Nanobody design against a helical face of omega-amidase

A surface that mixes small nonpolar side chains with long charged ones poses a chemical problem: a binder must cover the nonpolar patches without stranding the neighbouring charges away from water. The site studied here, a largely helical face of omega-amidase from Pleocyemata, was such a surface. Nothing was measured, and every structure and outcome is a computed prediction.

Target sequence: MASKLRLALIQMSVGDNKAKNIARAVQLIREAAGGGAQLVALPECFNSPYGTNYFHQYAETIPGESTEALSTVAKKFGLYIVGGSIPERDEDKVYNTCTVWGPQGDMIAKYRKYSLHRATIPNSSHTTLTEYLHSSIYVAVVRS

Starting nanobody: EVQLVESGGGLVQAGGSLRLSCVASGIISSDDYFAWYRQPPGNERDWVATILDENTGYADSVKGRFTVSRDNAKNTLYLQMNSLEPEDTATYYCWDYDRLIWGQGTLVTVSS

Structure prediction before any mutation:
């Protein structure tokens, strides 16, 4: 039996200030929650300009500033969040890492070098989230 | 328009404690998302702690030593800093994620 799922896909501009990028993501997640979204998806590198010359500057450990923000708003609004990706520092290495958050603020998945368009858990498929869940989802915001 | 003003900084010996305040000029609520950041001399501004409603988060370098809290009746955020170390020396800023405003900062100097 398919249940209905209200999905919001976030499209946002990313500037050169990480705190402002995180703030913008949080604001858009709040707006999506206010519109009734139950699952919110962020774009790749939502906290950082895209490029290898930025990844070292913006990299964080996980947990860290960006993932704490995702955890916090997922719990506050009772949402599933596909956290796009951020540059993750793990010792001397930097990865492009996606995290997925449950409505209690728990990290339910973590994937290095993950692309947002393939976020399905735990039975991953390469069908886009919108297309795969189309029978059960109302898309709030879609930008290509 | 809301402004944020930090206070409570100063010179303190290693192992000591300080309590920083951030007073908002407008009304704040538990739905407002705030953070403390710090900028060590000659370095970039680093995240320290966040608070939204009852949810708090901390950078690894301060966990167990620092506590963020708020008193909405006083439009004030607090950062309680215990067991201070010289590497905690920085200008401390409060940040409002919702209004995109920074405070002007308060200097904390921890002497060895």
């Amino acid at each position: 039996m398919a249940s209905k799922l209200r999905l919001a896909l976030i499209q946002m501009s990313v500037g050169d200030n990480k705190a402002k990028n995180i703030a913008r993501a949080v604001q858009l997640i709040r707006e999506a929650a206010g519109g009734g979204a139950q699952l919110v998806a962020l774009p790749e590198c939502f906290n950082s300009p895209y490029g290898t010359n930025y990844f070292h500057q913006y990299a964080e450990t996980i947990p860290g500033e960006s993932t704490e923000a995702l955890s916090t708003v997922a719990k506050k609004f009772g949402l599933y969040i596909v956290g796009g990706s951020i540059p993750e520092r793990d010792e001397d290495k930097v990865y492009n890492t996606c995290t997925v958050w449950g409505p209690q603020g728990d990290m339910i998945a973590k994937y290095r070098k993950y692309s947002l368009h393939r976020a399905t858990i735990p039975n991953s498929s390469h069908t886009t989230l919108t297309e795969y869940l189309h029978s059960s989802i109302y898309v709030a915001v879609v930008r290509s | 328009e809301v402004q944020l003003v930090e206070s409570g900084g100063g010179l303190v010996q290693a192992g000591g404690s300080l309590r920083l305040s951030c007073v908002a000029s407008g009304i704040i609520s538990s739905d407002d998302y705030f953070a403390w950041y710090r900028q060590p001399p000659g370095n970039e501004r680093d995240w320290v702690a966040t608070i939204l409603d009852e949810n708090t988060g901390y950078a690894d370098s301060v966990k167990g030593r620092f506590t963020v809290s708020r008193d909405n009746a006083k439009n004030t955020l607090y950062l309680q800093m215990n067991s201070l170390e010289p590497e905690d020396t920085a200008t401390y800023y409060c940040w409002d994620y919702d209004r995109l405003i920074w405070g002007q900062g308060t200097l904390v100097t921890v002497s060895s």

Residues were numbered sequentially along each chain, not by an antibody convention. At the start, the binder's three loops (CDR1 to CDR3) and framework met the target between Ala19 and Arg30 and between Gly64 and Lys76. Each design was made from, and compared with, the best so far, termed the parent.

1. L100M replaced a CDR3 leucine that only grazed target Ala23 and Gln27. The prediction was a better binder, which became the parent. Met100 packed against target Ala23 and Arg24, perhaps because its unbranched chain settled more easily onto the helix. Elsewhere, binder Tyr33 reached target Thr72, while binder Asn55 lost its hydrogen bond to target Lys75.

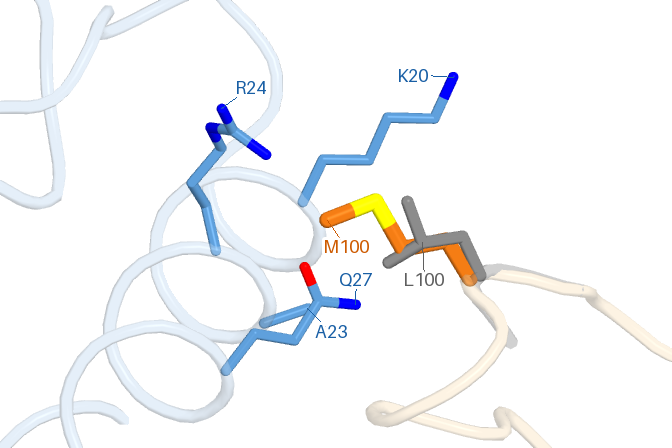
L100M beside target Lys20, Ala23, Arg24 and Gln27, with the old side chain gray, the new one orange and the target blue. These views use one predicted model apiece and draw its polar contacts as dashes; the description keeps to bonds found in a majority of the models.

2. N55I changed a CDR2 asparagine that now scarcely met target Thr72 and Lys75. Here the edit raised predicted binding and was carried forward. Ile55 packed on target Thr72, Lys75 and Lys76, and binder Met100 also reached target Lys20. Lysine carries its charge on a hydrocarbon stem, which probably offered isoleucine a nonpolar surface.

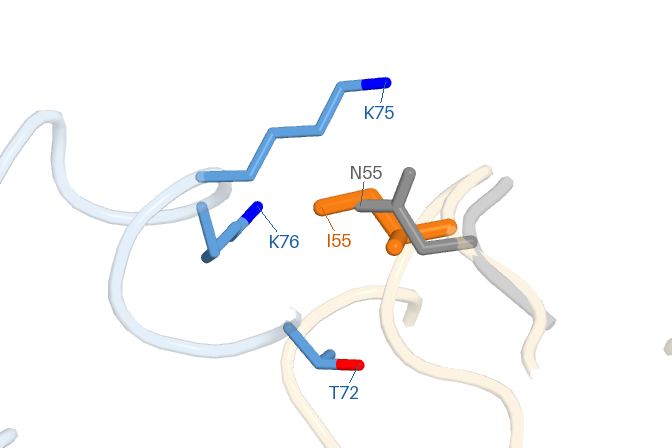
N55I beside target Thr72, Lys75 and Lys76.

3. Y33D removed a CDR1 ring that lay on target Val26, Ala69 and Thr72. With this edit, the modelled complex was weaker, and the parent was kept. Asp33 formed salt bridges with target Arg30 and Lys76, but binder Asp31 and Asp53 lost theirs to Lys76. The new charge seems to have competed with existing partners while leaving a nonpolar patch uncovered.

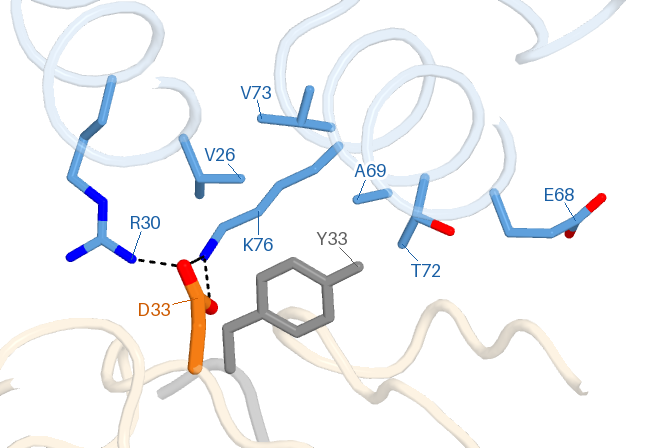
Y33D among target Val26, Arg30, Ala69, Thr72 and Lys76.

4. Y33W enlarged the same ring over target Val26, Ala69 and Thr72. The computed effect was a probable impairment, and the edit was dropped. Trp33 kept those contacts and added target Val73, so the contacts did not explain the loss. The indole may have been too bulky for the space.

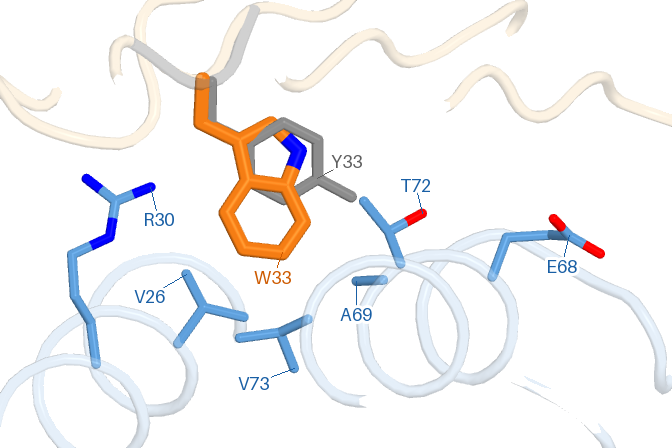
Y33W among target Val26, Ala69, Thr72 and Val73.

5. D98T replaced a CDR3 aspartate that made a salt bridge with target Arg30 and a backbone hydrogen bond with target Gln27. This binder was expected to track the parent closely and did not displace it. Thr98 lost both interactions and merely brushed Arg30. They evidently contributed little overall, perhaps because water competes well for exposed polar groups.

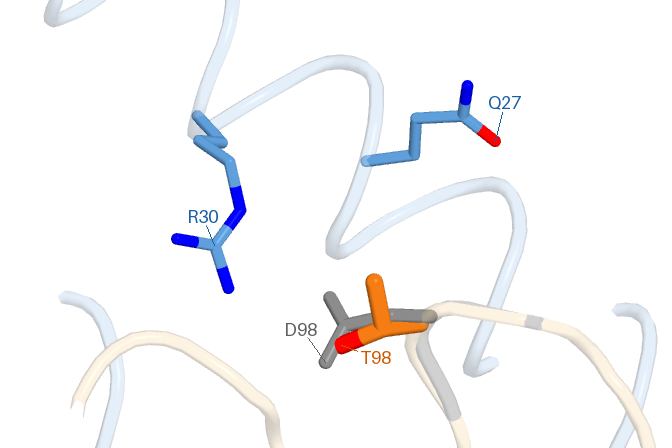
D98T beside target Gln27 and Arg30.

6. S30N altered a CDR1 serine with no lasting target contact. Predicted binding persisted essentially unchanged, and the parent stood. Asn30 was likewise out of contact, which probably made the exchange immaterial.

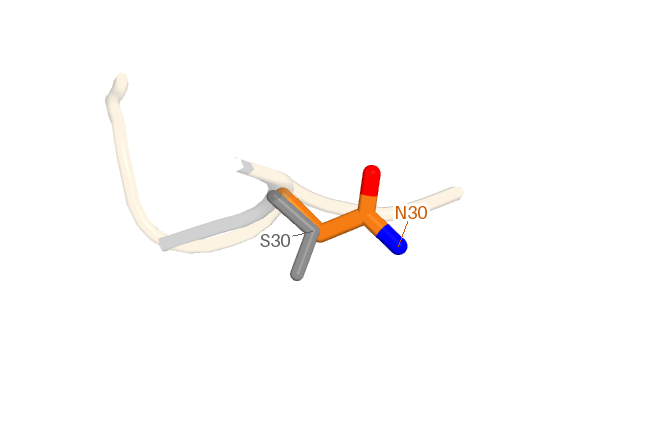
S30N, with no target residue near enough to be drawn.

7. L52I + D53L + I55Y rebuilt CDR2, where Leu52 packed on target Thr72 and Lys76, Asp53 paired with Lys76, and Ile55 covered Thr72, Lys75 and Lys76. The prediction was a far worse binder, which was discarded. All three new residues packed on the same partners, but the salt bridge from position 53 was gone. Binder Tyr33 also left target Thr72, while binder Tyr97 gained a hydrogen bond to target Glu65. The lost charge pair was a plausible cause, though no edit was isolated.

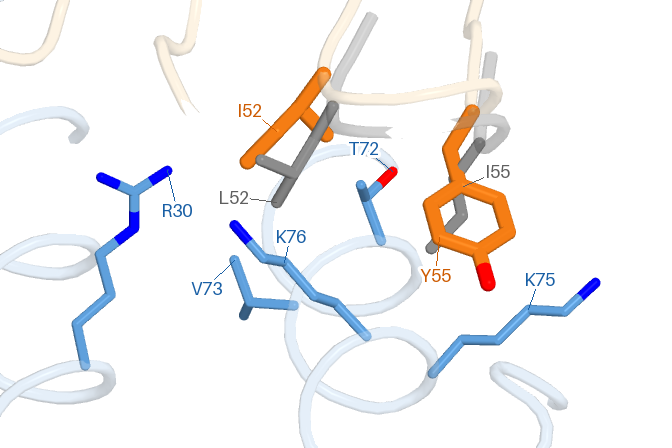
L52I and I55Y near target Thr72, Lys75 and Lys76.

8. Y97W enlarged a CDR3 ring resting on target Ile22 and Ala23. Here the edit lowered predicted binding sharply and was rejected. Trp97 kept both contacts and added target Ala19, while binder Tyr33 lost target Ala69. The larger ring may have disturbed the neighbouring fit, although these small shifts hardly accounted for so large a loss.

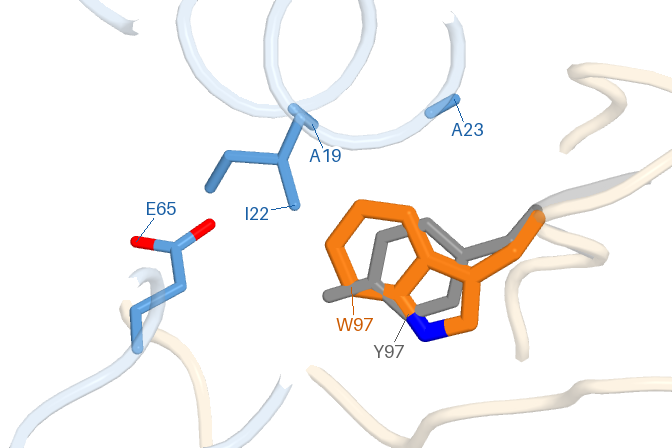
Y97W beside target Ala19, Ile22, Ala23 and Glu65.

9. Y97D put a short acid in place of that ring on target Ile22 and Ala23. When it was introduced, the modelled complex was much weaker, so Tyr97 stayed. Asp97 retained Ala23 and made a backbone hydrogen bond to target Gln27, but lost Ile22, and binder Tyr33 slipped off target Thr72. A carboxylate was probably a poor cover for this nonpolar spot.

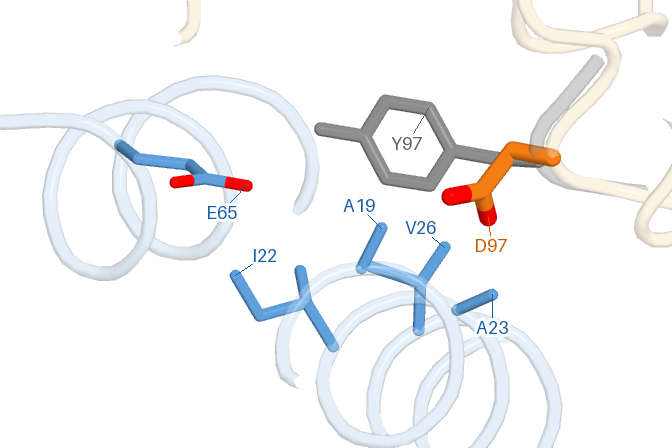
Y97D beside target Ile22, Ala23 and Glu65.

10. Y97K substituted a long, positive side chain for the tyrosine on target Ile22 and Ala23. The computed outcome was a probable severe impairment, and the parent remained. No reliable binding arrangement emerged, so contacts could not be assigned. With the tryptophan and aspartate results, this suggested that the position needed an uncharged side chain of about tyrosine's size and shape.

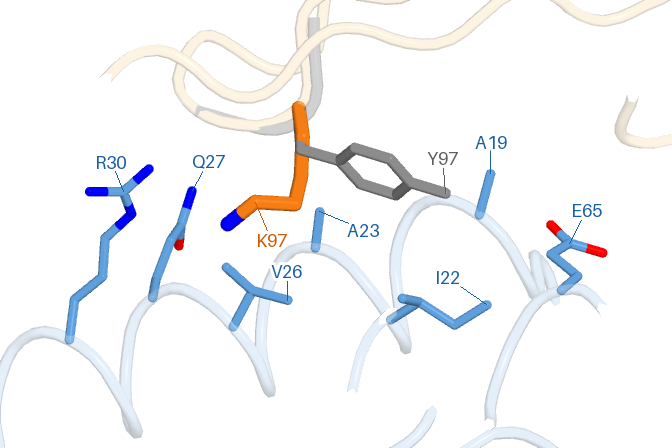
Y97K laid onto the parent's pose, near target Ile22, Ala23 and Glu65.

11. D98E lengthened the acid that engaged target Gln27 and Arg30. The variant was expected to bind about as well as the parent and was not adopted. Glu98 preserved both the backbone hydrogen bond and the salt bridge. Since threonine had also been neutral, the position appeared tolerant.

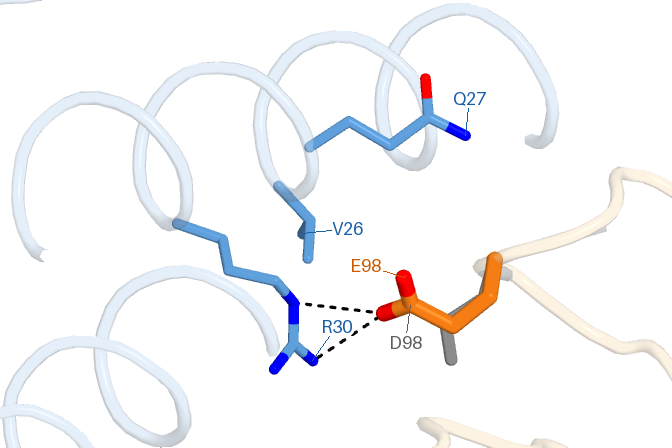
D98E beside target Val26, Gln27 and Arg30.

12. M100I replaced the methionine lying along target Lys20, Ala23 and Arg24. Predicted binding stayed about level, and Met100 was retained. Ile100 packed on Lys20 and Ala23 without Arg24. Close packing on this helix, which leucine had not achieved, apparently mattered more than reaching Arg24 itself.

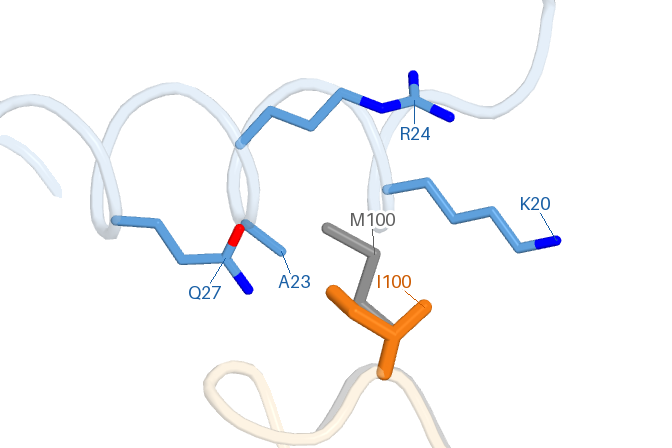
M100I beside target Lys20, Ala23 and Arg24.

13. D53H + I55A + D98Y changed the CDR2 residues that paired with target Lys76 and covered target Thr72 and Lys75, together with the CDR3 partner of target Arg30. The prediction was a worse binder, and the edits were set aside. His53 and Ala55 made no sustained contact, and binder Asp31 lost its backbone hydrogen bond to Arg30. Tyr98 packed on target Val26 and Arg30, and other binder residues gained some packing. These gains presumably failed to offset the looser CDR2, but individual effects could not be separated.

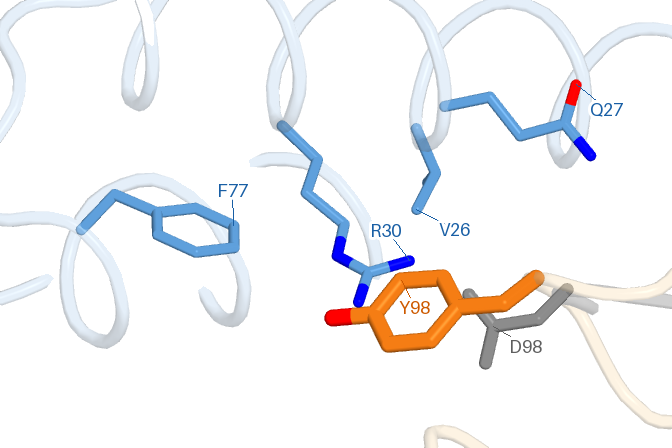
D98Y, one of this design's edits, near target Val26, Gln27 and Arg30.

14. Y33F + G57K + D98T altered the ring on target Val26, Ala69 and Thr72, a CDR2 glycine that hardly reached target Glu68, and the acid paired with target Arg30. Here the edits raised predicted binding, and all three entered the parent. Phe33 kept the ring's contacts and added target Val73. Lys57 packed on Glu68, formed a salt bridge with it and hydrogen-bonded to target Ser71. Thr98 again only skimmed Arg30, and binder Met100 lost target Lys20. Because D98T alone had been neutral, the gain probably came from Phe33, Lys57 or both.

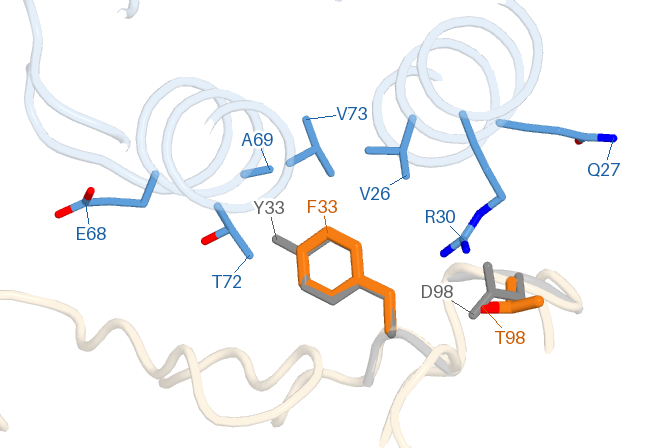
Y33F and D98T, two of this design's edits, near target Val26, Arg30, Ala69, Thr72 and Val73.

15. D53R + Y97F + M100L reversed the charge facing target Lys76, removed the hydroxyl from the ring on target Ile22 and Ala23, and restored leucine where methionine met target Ala23 and Arg24. The modelled complex was far weaker, and the parent was kept. No dependable pose was obtained. Repulsion between binder Arg53 and target Lys76 was plausible, and leucine had already fared worse than methionine, but the effect of Phe97 remained unknown.

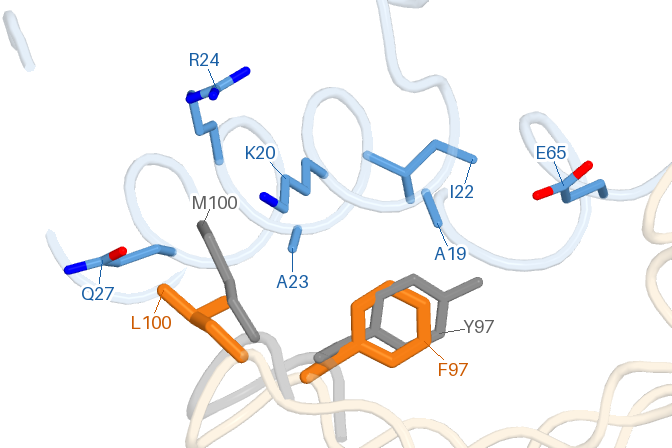
Y97F and M100L laid onto the parent's pose, near target Ile22, Ala23 and Arg24.

The best overall was design 14, carrying Y33F + N55I + G57K + D98T + L100M. It was predicted to bind far better than the starting nanobody, through a confidently modelled interface.

Final sequence: EVQLVESGGGLVQAGGSLRLSCVASGIISSDDFFAWYRQPPGNERDWVATILDEITKYADSVKGRFTVSRDNAKNTLYLQMNSLEPEDTATYYCWDYTRMIWGQGTLVTVSS

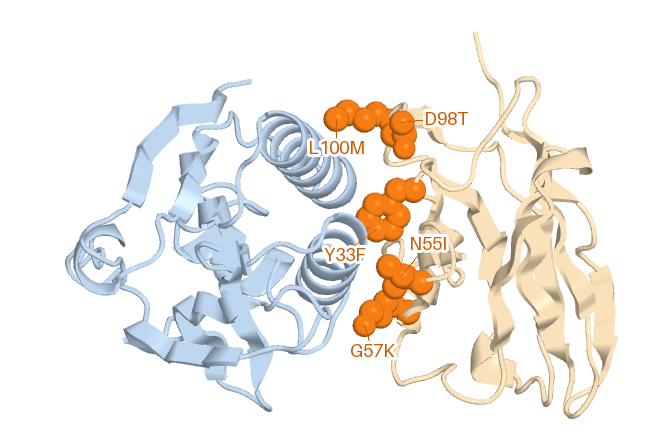
The final complex, with the target pale blue, the binder pale orange and the side chains that differ from the start as orange spheres.

For this target, the predictions favored moderately sized aromatic rings on the nonpolar patches: binder Tyr97 on target Ile22 and Ala23, and phenylalanine or tyrosine at binder position 33 on target Val26, Ala69 and Thr72. Around these, they favored nonpolar packing by methionine or isoleucine at binder position 100 against target Ala23, and by binder Ile55 along target Lys75 and Lys76.

The best design also matched charges, with binder Asp31 and Asp53 facing target Lys76 and binder Lys57 facing target Glu68, although none was tested alone. Binder Tyr37, Trp47, Trp95 and Trp102, never varied, completed the interface around target Ala19, Lys20, Glu65 and Glu68. Binder positions 30 and 98 tolerated the single edits tried. The predictions argued against tryptophan or charge at binder positions 33 and 97 and, less directly, against giving up the acid at position 53.